Target, an SCP2 domain-containing protein from the Terrabacteria group: MSKLNEKTVKEIWEEVEIVLNANPVPFQDMNIVYQFELSGDDGGTYQLAFSGGSAKVLYEAVEEPQCTLKMKVSDFRKFLQGSINSTTAFMMGKLKIEGSIGQALKLDKLLGQYEL
Starting binder, an antibody Fv, heavy chain (HC) then light chain (LC): VH: QVQLVQSGAEVKKPGSSVKVSCKASGGSIKDLVLSWVRQAPGQGLEWMGWILAVDGKTNYAQKFQGRVIITADESSNTAYMELNSLKSEDTAVYYCAKKGYSDGGKEYPGQGYGLDIWGQGTMVTVSS VL: DIVLTQTPLSLPVSLGDQASISCRSSQSLVNDDGDNLLHWYLQKPGQSPKLLIYKASNRASGVPDRFSGSGSGTDFTLKISRVEAEDLGVYFCSQDFDYSALTFGAGTKLELK

Computed backbone of the complex, before any changes:
Amino acid sequence: MSKLNEKTVKEIWEEVEIVLNANPVPFQDMNIVYQFELSGDDGGTYQLAFSGGSAKVLYEAVEEPQCTLKMKVSDFRKFLQGSINSTTAFMMGKLKIEGSIGQALKLDKLLGQYEL
Amino acid sequence: QVQLVQSGAEVKKPGSSVKVSCKASGGSIKDLVLSWVRQAPGQGLEWMGWILAVDGKTNYAQKFQGRVIITADESSNTAYMELNSLKSEDTAVYYCAKKGYSDGGKEYPGQGYGLDIWGQGTMVTVSS
Amino acid sequence: DIVLTQTPLSLPVSLGDQASISCRSSQSLVNDDGDNLLHWYLQKPGQSPKLLIYKASNRASGVPDRFSGSGSGTDFTLKISRVEAEDLGVYFCSQDFDYSALTFGAGTKLELK
Repeated sequence: MSKLNEKTVKEIWEEVEIVLNANPVPFQDMNIVYQFELSGDDGGTYQLAFSGGSAKVLYEAVEEPQCTLKMKVSDFRKFLQGSINSTTAFMMGKLKIEGSIGQALKLDKLLGQYEL
Repeated sequence: QVQLVQSGAEVKKPGSSVKVSCKASGGSIKDLVLSWVRQAPGQGLEWMGWILAVDGKTNYAQKFQGRVIITADESSNTAYMELNSLKSEDTAVYYCAKKGYSDGGKEYPGQGYGLDIWGQGTMVTVSS
Repeated sequence: DIVLTQTPLSLPVSLGDQASISCRSSQSLVNDDGDNLLHWYLQKPGQSPKLLIYKASNRASGVPDRFSGSGSGTDFTLKISRVEAEDLGVYFCSQDFDYSALTFGAGTKLELK
């Protein structure tokens, strides 16, 4: 089941923002900026900012990130669908992290609470 | 720079267990992937398993599956390797070693390859 | 498991000699990023192993430039351009291409003639 494979990265981020904000409880107390550096076709730099009980996607590096995740676009789609184990991806070198590994895993657990 | 200091030598009887500690300093264990590697006298190196300390996930070499338990205690900044049902062939020096950082010397936990920092080793002797 | 075959198992040298050690893998160690996940360690007598070369050709911090690594896929070489007394010991190659089953070569003892 690969509905995200039919969407551009920008379309995926639009859906992510909608889905997260429909249920803010899991991230309500979070105040952090994650940066995504996506390589390959349809790649780019994106930020996912949690603040004040809302989630906002930024389509360029506007804010100072506390955690940066680097991966291929193809792995990003798998990451959002929960079809790639984050620890395995990290050990394989498919997920590169600047900053705390713990913050990156926190994001993975958070996203797992949603149907993307 | 992270340093890894291991517990002292142990003499054990067959059928018992040993638990070796590996204390990290100069950095948090939560940022480390730690492997345990052993070396029997006069022999080569044998990987036993790793732990990603931040989430406690482990992977064990098939040979040791069911006998080895690798854990990490974040409050003491210490990892542990326990080997059960000891036999004389388990006599070896046991090392902990951390996964290297990325190229260029930047400290990005677990992004590099190889084992760049090793503990001093712990001799475990199993004899009747 | 990936088997690493080192040759020779013993390499007698005189100080100042060049030395060359081979490591052959039972399968390619090239990952999706094009990196060769083969590493070299030196274990001096009575000491822990020390990383010398990572990803086939990159010297670890503090490793002298007389050490160089080369090779790709399944065949790898460690060279020492001029052997010094501090270089004596056992050299191991290792792979972490299979992150679930790390393996080492049997070792090559570099020793004086």

Binder residues always carry the label HC or LC here, and residues without one belong to the target. Numbering simply runs along each chain. Structures and binding effects alike are computed by a structure prediction model, not measured.

The site combines a greasy patch with a charged rim. Helices supply T87, T88, F90, M91, M92, I101, G102 and L105. Strands supply K70, K72, K96, I97 and E98, and loops add G93, K94, L95, G99 and S100. In the starting model, HC V33 (CDR-H1) and HC W50 (CDR-H2) rest on M91, while HC L52 and HC D55 (both CDR-H2) meet T87, the latter through a hydrogen bond. The long CDR-H3 lies along F90 and the I97 strand. In CDR-L1, LC D32 and LC D33 pair with K94 and K96, and LC Y99 (CDR-L3) covers T88, M91 and M92.

## Trial 1: HC L52 and Y108, LC D32

What happens when HC L52→Y/Y108→R joins LC D32→Y, changing CDR-H2, CDR-H3 and CDR-L1 together? This version is expected to be a much weaker binder, so the best design so far is still the start. Before the change, HC L52 packs against T87, HC Y108 against E98, and LC D32 forms a salt bridge with K94. Afterwards the model offers no placement it trusts, so there are no new contacts to read. One likely cost is the lost charge pair, since Y cannot replace D opposite a lysine.

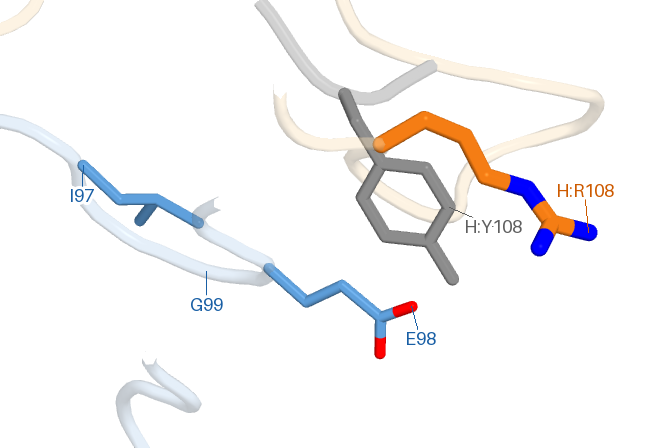
HC Y108→R, with the old side chain in gray, the new one in orange and target residues I97, E98 and G99 in blue. Only one of the repeated predictions is pictured each time, with dashes for its possible hydrogen bonds; some don't hold up in repeat predictions, and the text doesn't count them.

## Trial 2: HC L52 and G110, LC D33

Does a much larger side chain in CDR-H2 help, with HC L52→W/G110→S and LC D33→E? A large predicted loss follows, and the best design so far is unchanged. HC W52 actually touches more than L did, adding F90 and I101 to T87. LC E33 keeps a salt bridge, but with K72 instead of K96, and HC S110 makes only glancing contact. Meanwhile HC Q111 in CDR-H3 gives up K96, I97 and its hydrogen bond to the I97 backbone. Perhaps the extra greasy contact does not repay those losses.

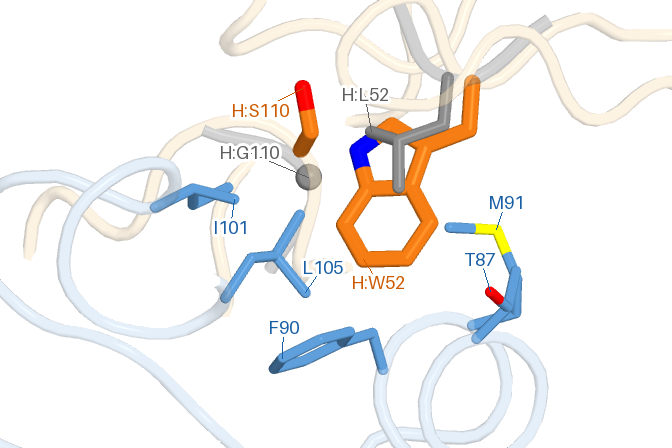
HC L52→W/G110→S near target residues T87, F90, M91, I101 and L105.

## Trial 3: HC L52 and D55

Can CDR-H2 swap its characters, a charge for grease and grease for a charge, as HC L52→R/D55→M? The pair is predicted to impair binding severely, and neither replacement is kept. In the best design so far, HC L52 packs on T87, while HC D55 hydrogen-bonds to T87 and lies against L105. The altered complex has no reliable modelled pose. A plausible reason is that M cannot supply the hydrogen bond that D makes to T87.

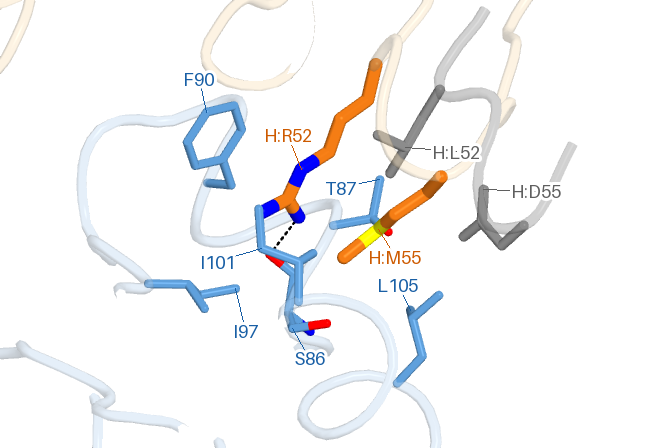
HC L52→R/D55→M near target residues S86, T87, F90, I97, I101 and L105.

## Trial 4: HC V33, G110 and Y113

What if a charge enters CDR-H1 while CDR-H3 changes at two places, as HC V33→E/G110→S/Y113→W? The triple replacement is expected to be a far weaker binder, and the best design so far stands. HC V33 sits on M91, whereas HC G110 merely brushes F90 and HC Y113 brushes M92 and G93. The model cannot place the new version with confidence. The likeliest problem is HC E33, because a charged side chain is a poor partner for greasy M91, but the trial does not separate the three.

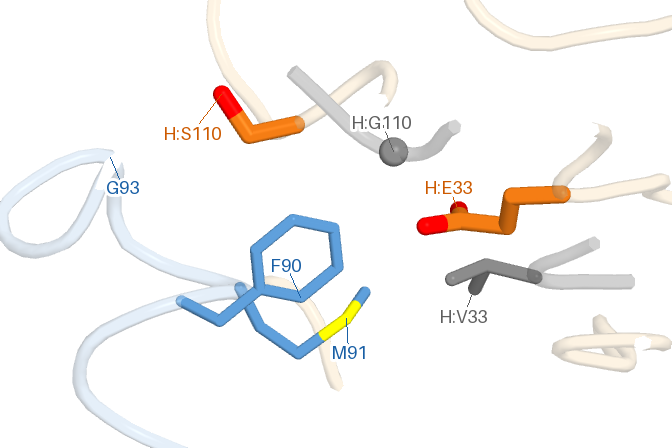
HC V33→E/G110→S near target residues F90, M91 and G93.

## Trial 5: HC Y108, P109 and Q111

How does CDR-H3 respond to HC Y108→A/P109→S/Q111→R? This combination is predicted to improve binding, so all three replacements carry forward. The modelled pose shifts. HC Y108 leaves E98, and HC A108 now packs on F90 and shares a backbone-to-backbone hydrogen bond with I97. HC Q111 had held K96 and I97; HC R111 instead packs on M92 and hydrogen-bonds to its backbone. HC S109 stays a light toucher. Nearby, HC E107 gains a salt bridge with K70 and HC G110 a backbone hydrogen bond with F90, while HC V54 loses I101. The new charge pair may contribute, but no single replacement can claim the gain.

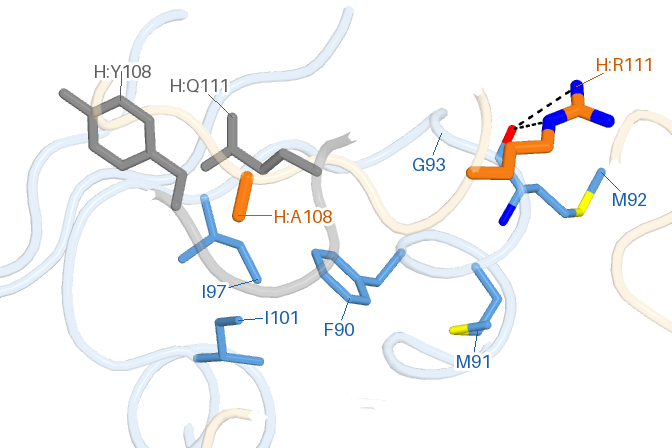
HC Y108→A/Q111→R, with the old binder laid onto the new pose, near target residues F90, M91, M92, G93, I97 and I101.

## Trial 6: HC A108, G110 and G112

Does an aromatic ring at HC 108 suit the shifted pose, tested as HC A108→Y/G110→S/G112→E? The result is a predicted loss, and the best design so far keeps A, G and G. HC Y108 packs on I97 and E98 but drops F90 and the backbone bond to I97. HC S110 loses its backbone bond to F90, and HC E112 only grazes F90, G93 and L95. HC L52 picks up T87, yet HC E107 lets go of both K70 and K96. Losing that opposite-charge pairing probably hurts.

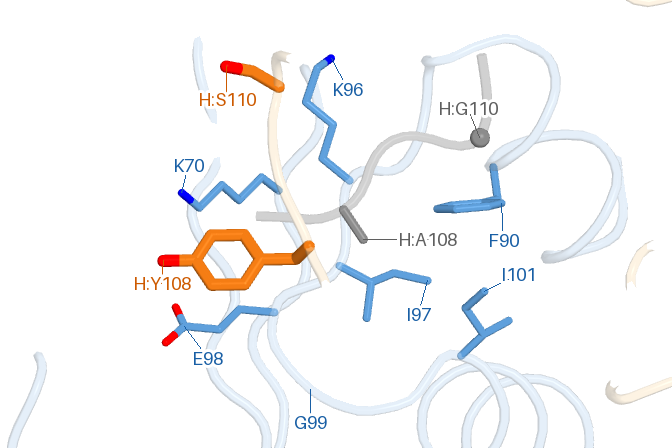
HC A108→Y/G110→S near target residues K70, F90, K96, I97, E98, G99 and I101.

## Trial 7: HC Y101, S109 and R111

Can other CDR-H3 contacts stand in for the arginine, using HC Y101→V/S109→D/R111→G? Binding is predicted to stay about level, so the best design so far is retained. HC Y101 has no steady target contact, whereas HC V101 packs on F90. HC D109 forms a salt bridge with K96, where S merely brushed it. Against that, HC G111 gives up the packing and hydrogen bond that R makes at M92. HC L52 also gains T87. The new contacts may roughly offset the lost ones.

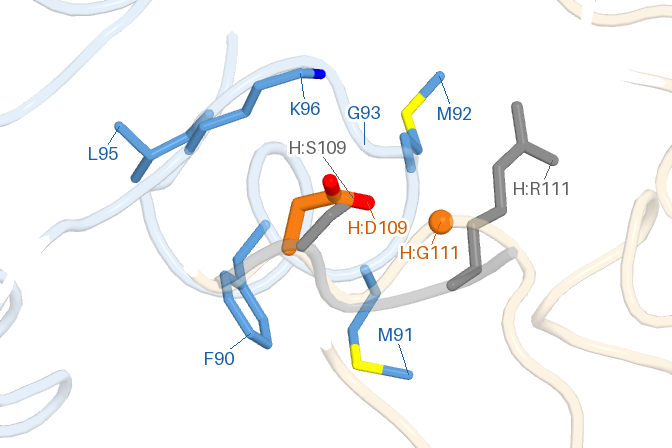
HC S109→D/R111→G near target residues F90, M91, M92, G93, L95 and K96.

## Trial 8: HC K106 and S109

Are two shorter or less polar side chains enough in CDR-H3, as HC K106→S/S109→A? The pair is predicted to diminish binding, and both original residues stay. HC K106 packs on E98, a contact that S does not keep. HC A109 only brushes F90, I97 and I101, much as S brushed its own neighbors. HC L52 gains T87, but HC E107 loses K70 and K96, and HC A108 loses F90. Removing a positive charge beside E98 is one likely cost.

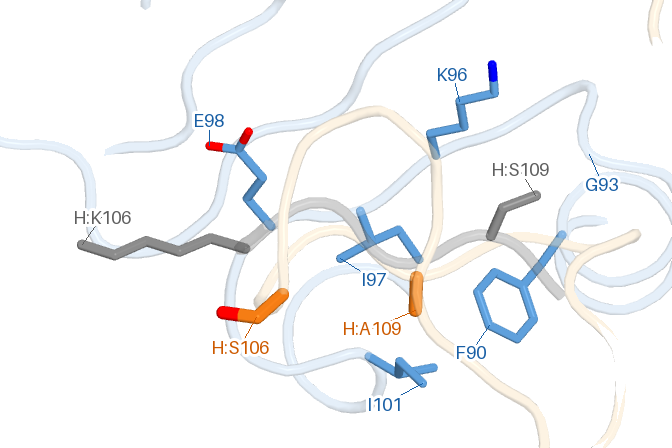
HC K106→S/S109→A near target residues F90, G93, K96, I97, E98 and I101.

## Trial 9: HC D31 and A108

What do a neutral polar residue in CDR-H1 and a plain aromatic ring in CDR-H3 do, as HC D31→Q/A108→F? Together they are expected to make a stronger binder, and both carry forward. HC D31 scarcely reaches I101; HC Q31 packs on it and hydrogen-bonds to the backbones of G99 and I101. HC F108 keeps F90 and the backbone bond to I97 that A had, and adds I101. HC L52 also gains T87. Greasy F probably suits F90 and I101, though its share cannot be split from that of Q.

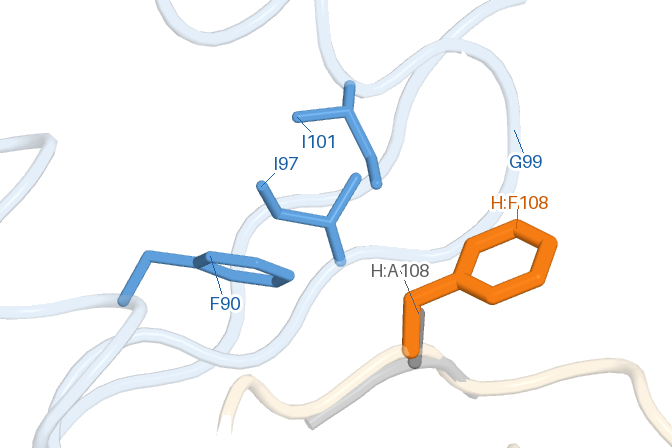
HC A108→F near target residues F90, I97, G99 and I101.

## Trial 10: HC Q31, K99 and R111

Would more grease help, with HC Q31→V/K99→F/R111→F in CDR-H1 and CDR-H3? The model predicts a large loss, and the best design so far does not change. There, HC Q31 bonds to the G99 and I101 backbones, HC K99 packs on M91, and HC R111 packs on M92 and bonds to its backbone. With the replacements, no dependable pose emerges. One likely factor is that V and F have no side-chain group for the hydrogen bonds that Q and R make.

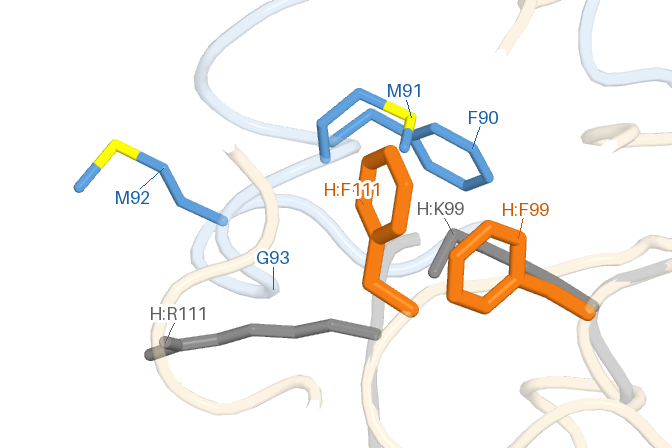
HC K99→F/R111→F, with the variant laid onto the earlier design's pose, near target residues F90, M91, M92 and G93.

## Trial 11: HC Q31 and S109, LC Y99

How do HC Q31→L/S109→N and LC Y99→Q fare as a set? They are predicted to impair binding, and none is kept. HC L31 still packs on I101 but loses both backbone hydrogen bonds. HC N109 packs on K96. LC Y99 covers T88, M91 and M92, whereas LC Q99 makes one hydrogen bond to the M91 backbone. HC Y101 gains F90 and I101, while HC L52 loses F90, HC D55 loses L105 and HC K57 loses T87. Trading an aromatic ring for Q beside the methionines may be part of the cost.

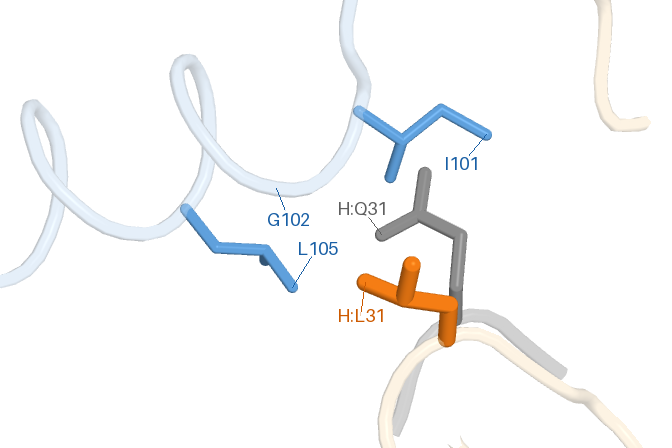
HC Q31→L, with the old binder laid onto the new pose, near target residues I101, G102 and L105.

## Trial 12: HC D55 and S109, LC Y99

Can packing replace polar contact, with HC D55→I/S109→Y and LC Y99→F? This set is expected to bind far more weakly, leaving the best design so far in place. HC I55 packs on T87 and L105 but lacks the hydrogen bond to T87. HC Y109 gains F90, I101 and a backbone bond to I97. LC F99 holds M91 and M92 but not T88. Elsewhere, HC L52 loses T87 and HC K99 loses M91. The missing D55 hydrogen bond is a reasonable suspect.

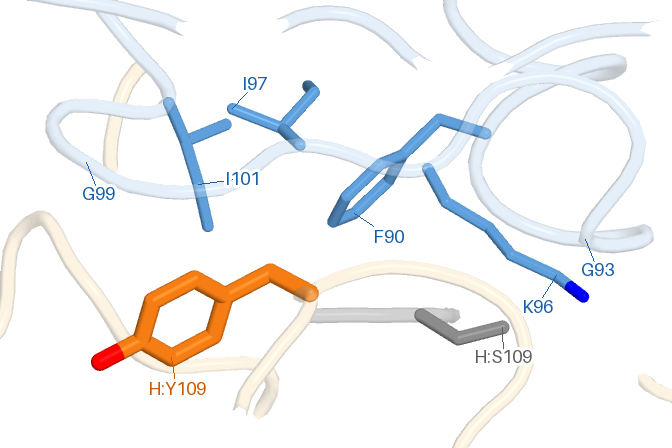
HC S109→Y near target residues F90, G93, K96, I97, G99 and I101.

## Trial 13: HC S109 and R111

Does tyrosine fare differently at HC 109 when its partner is a lysine, as HC S109→Y/R111→K? A predicted loss results, and S and R remain. HC Y109 now packs on G93 and K96, firmer contact than S makes. HC K111 still packs on M92 but no longer hydrogen-bonds to its backbone, and HC K99 loses M91. That lost bond may outweigh what the larger ring adds.

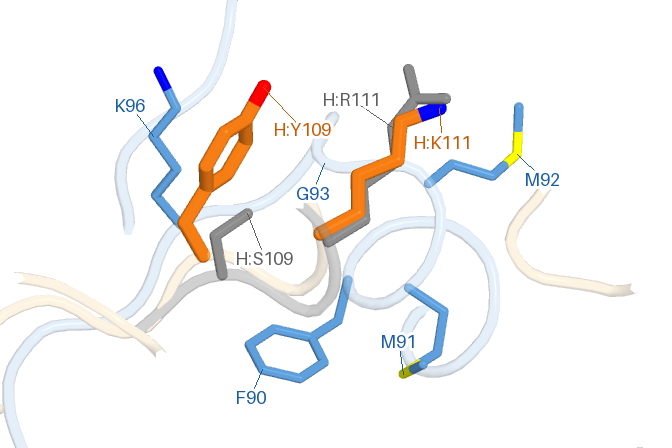
HC S109→Y/R111→K near target residues F90, M91, M92, G93 and K96.

## Trial 14: HC Q31, D55 and S109

What if the charges are rearranged through HC Q31→R/D55→E/S109→D? Binding is predicted to suffer a steep drop, and the best design so far holds. HC E55 preserves both the hydrogen bond to T87 and the contact with L105, and HC D109 packs on K96. HC R31, however, just grazes G99, and HC L52 loses F90. The clearest deficit is at position 31, where Q's hydrogen bonds and its packing on I101 are gone.

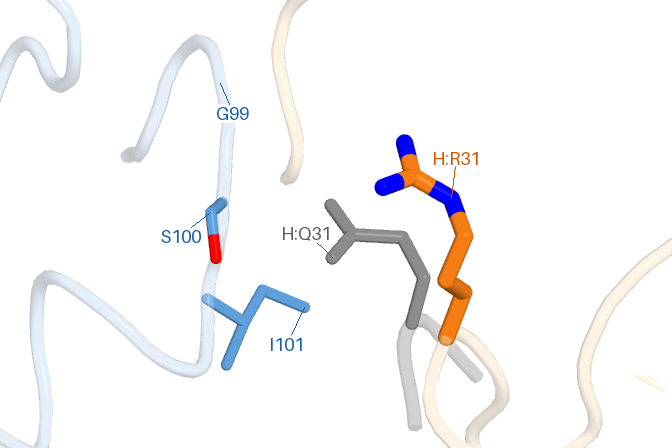
HC Q31→R near target residues G99, S100 and I101.

## Trial 15: HC L52, S109 and R111

Is a differently branched greasy residue acceptable in CDR-H2, tested as HC L52→I/S109→I/R111→Y? The trio is expected to be a much weaker binder, and L, S and R are retained. HC I52 keeps T87 but exchanges F90 for M91. HC I109 packs on K96, and HC Y111 trades M92 for G93. HC Y101 gains F90 and I101, while HC Q31 loses its bond to G99 and HC D55 loses L105. Fewer polar contacts probably matter here, though the three replacements remain entangled.

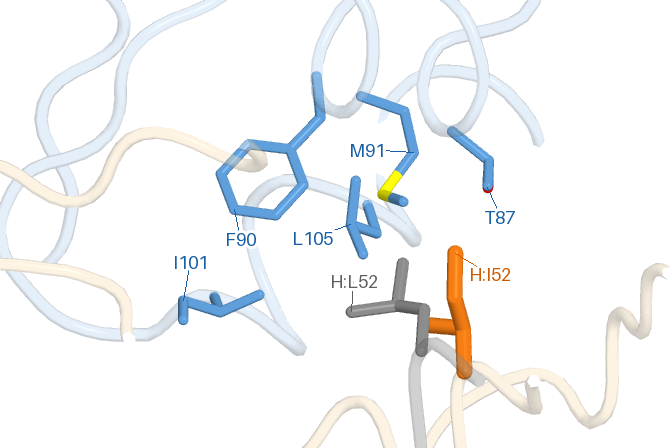
HC L52→I near target residues T87, F90, M91, I101 and L105.

## Trial 16: HC K57 and Y101, LC S100

What follows from HC K57→A/Y101→T and LC S100→K, placed in CDR-H2, CDR-H3 and CDR-L3? This version is predicted to boost binding, and all three replacements carry forward. The contacts explain little of it. HC K57 packs on T87, which A only brushes; neither HC 101 nor LC 100 has a steady target contact before or after. One change does look helpful: HC E107 no longer sits close to E98, which may ease a repulsion between like charges.

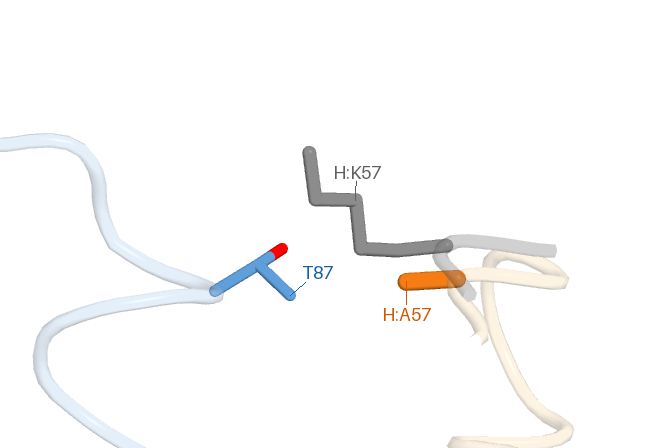
HC K57→A near target residue T87.

## Trial 17: HC L52 and D55, LC Y99

Does a broad ring at HC 52 pay off alongside HC L52→F/D55→G and LC Y99→R? The combination carries a large predicted loss, so the best design so far remains. HC F52 reaches T87 and F90, plus M91 and L105. HC G55 still bonds to T87, but through its backbone, and loses L105. LC R99 keeps M91 and M92. HC Q31 loses its bonds to G99 and I101 and its packing on S100, and HC E107 again sits near E98. That renewed like-charge closeness may add to the cost.

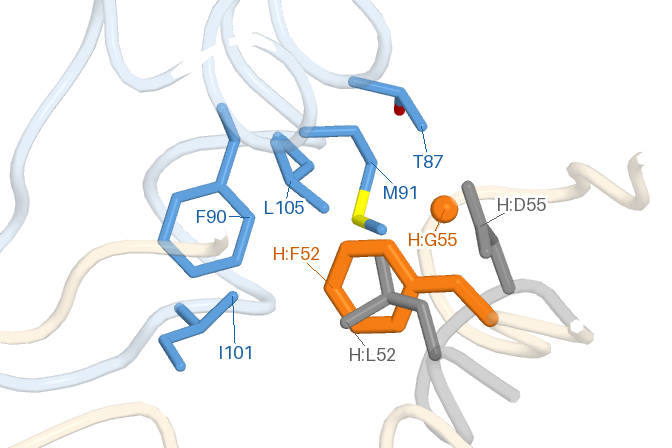
HC L52→F/D55→G near target residues T87, F90, M91, I101 and L105.

## What this target wants

The overall best is the design from trial 16, predicted to be a far stronger binder than the start.

Final design, HC then LC: VH: QVQLVQSGAEVKKPGSSVKVSCKASGGSIKQLVLSWVRQAPGQGLEWMGWILAVDGATNYAQKFQGRVIITADESSNTAYMELNSLKSEDTAVYYCAKKGTSDGGKEFSGRGYGLDIWGQGTMVTVSS VL: DIVLTQTPLSLPVSLGDQASISCRSSQSLVNDDGDNLLHWYLQKPGQSPKLLIYKASNRASGVPDRFSGSGSGTDFTLKISRVEAEDLGVYFCSQDFDYKALTFGAGTKLELK

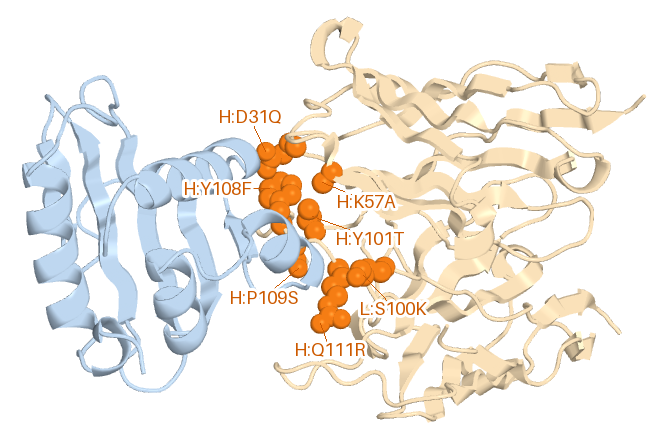
The whole final complex, with the target in pale blue, the binder in pale orange and the side chains that differ from the start as orange spheres.

The predictions favor a greasy center framed by specific polar contacts. Every trial changes several residues at once, so each lesson about a position is a lean, not a proof.

In CDR-H2, keep HC L52 for T87 and F90: Y, W, R, I and F all appear only in much weaker predicted versions, even when they touch more. Keep HC D55 for its hydrogen bond to T87 and its contact with L105; M, I, E and G fare no better in company. HC V33 and HC W50 supply grease for M91, and a charge at 33 looks risky.

At HC 31, a neutral polar side chain that can bond to the G99 and I101 backbones is favored over V, L or R. At HC 108, F suits F90 and I101 in the final pose, while Y and R appear in losing sets. HC G110 is best left alone, since S there never accompanies a gain. A small S serves at HC 109; larger Y, N and I bring no benefit, and D is at best neutral. R at HC 111 holds M92, though G in its place came out level when neighbors changed too.

Mind the charges. HC E107 and LC D33 suit the lysines K70, K72 and K96, and HC K106 suits E98. On the light chain, an aromatic Y at 99 covers M91 and M92 better than the Q, F or R versions are predicted to. Above all, avoid judging a replacement by added contact alone: several larger side chains touch more of this target and are still predicted to bind less well.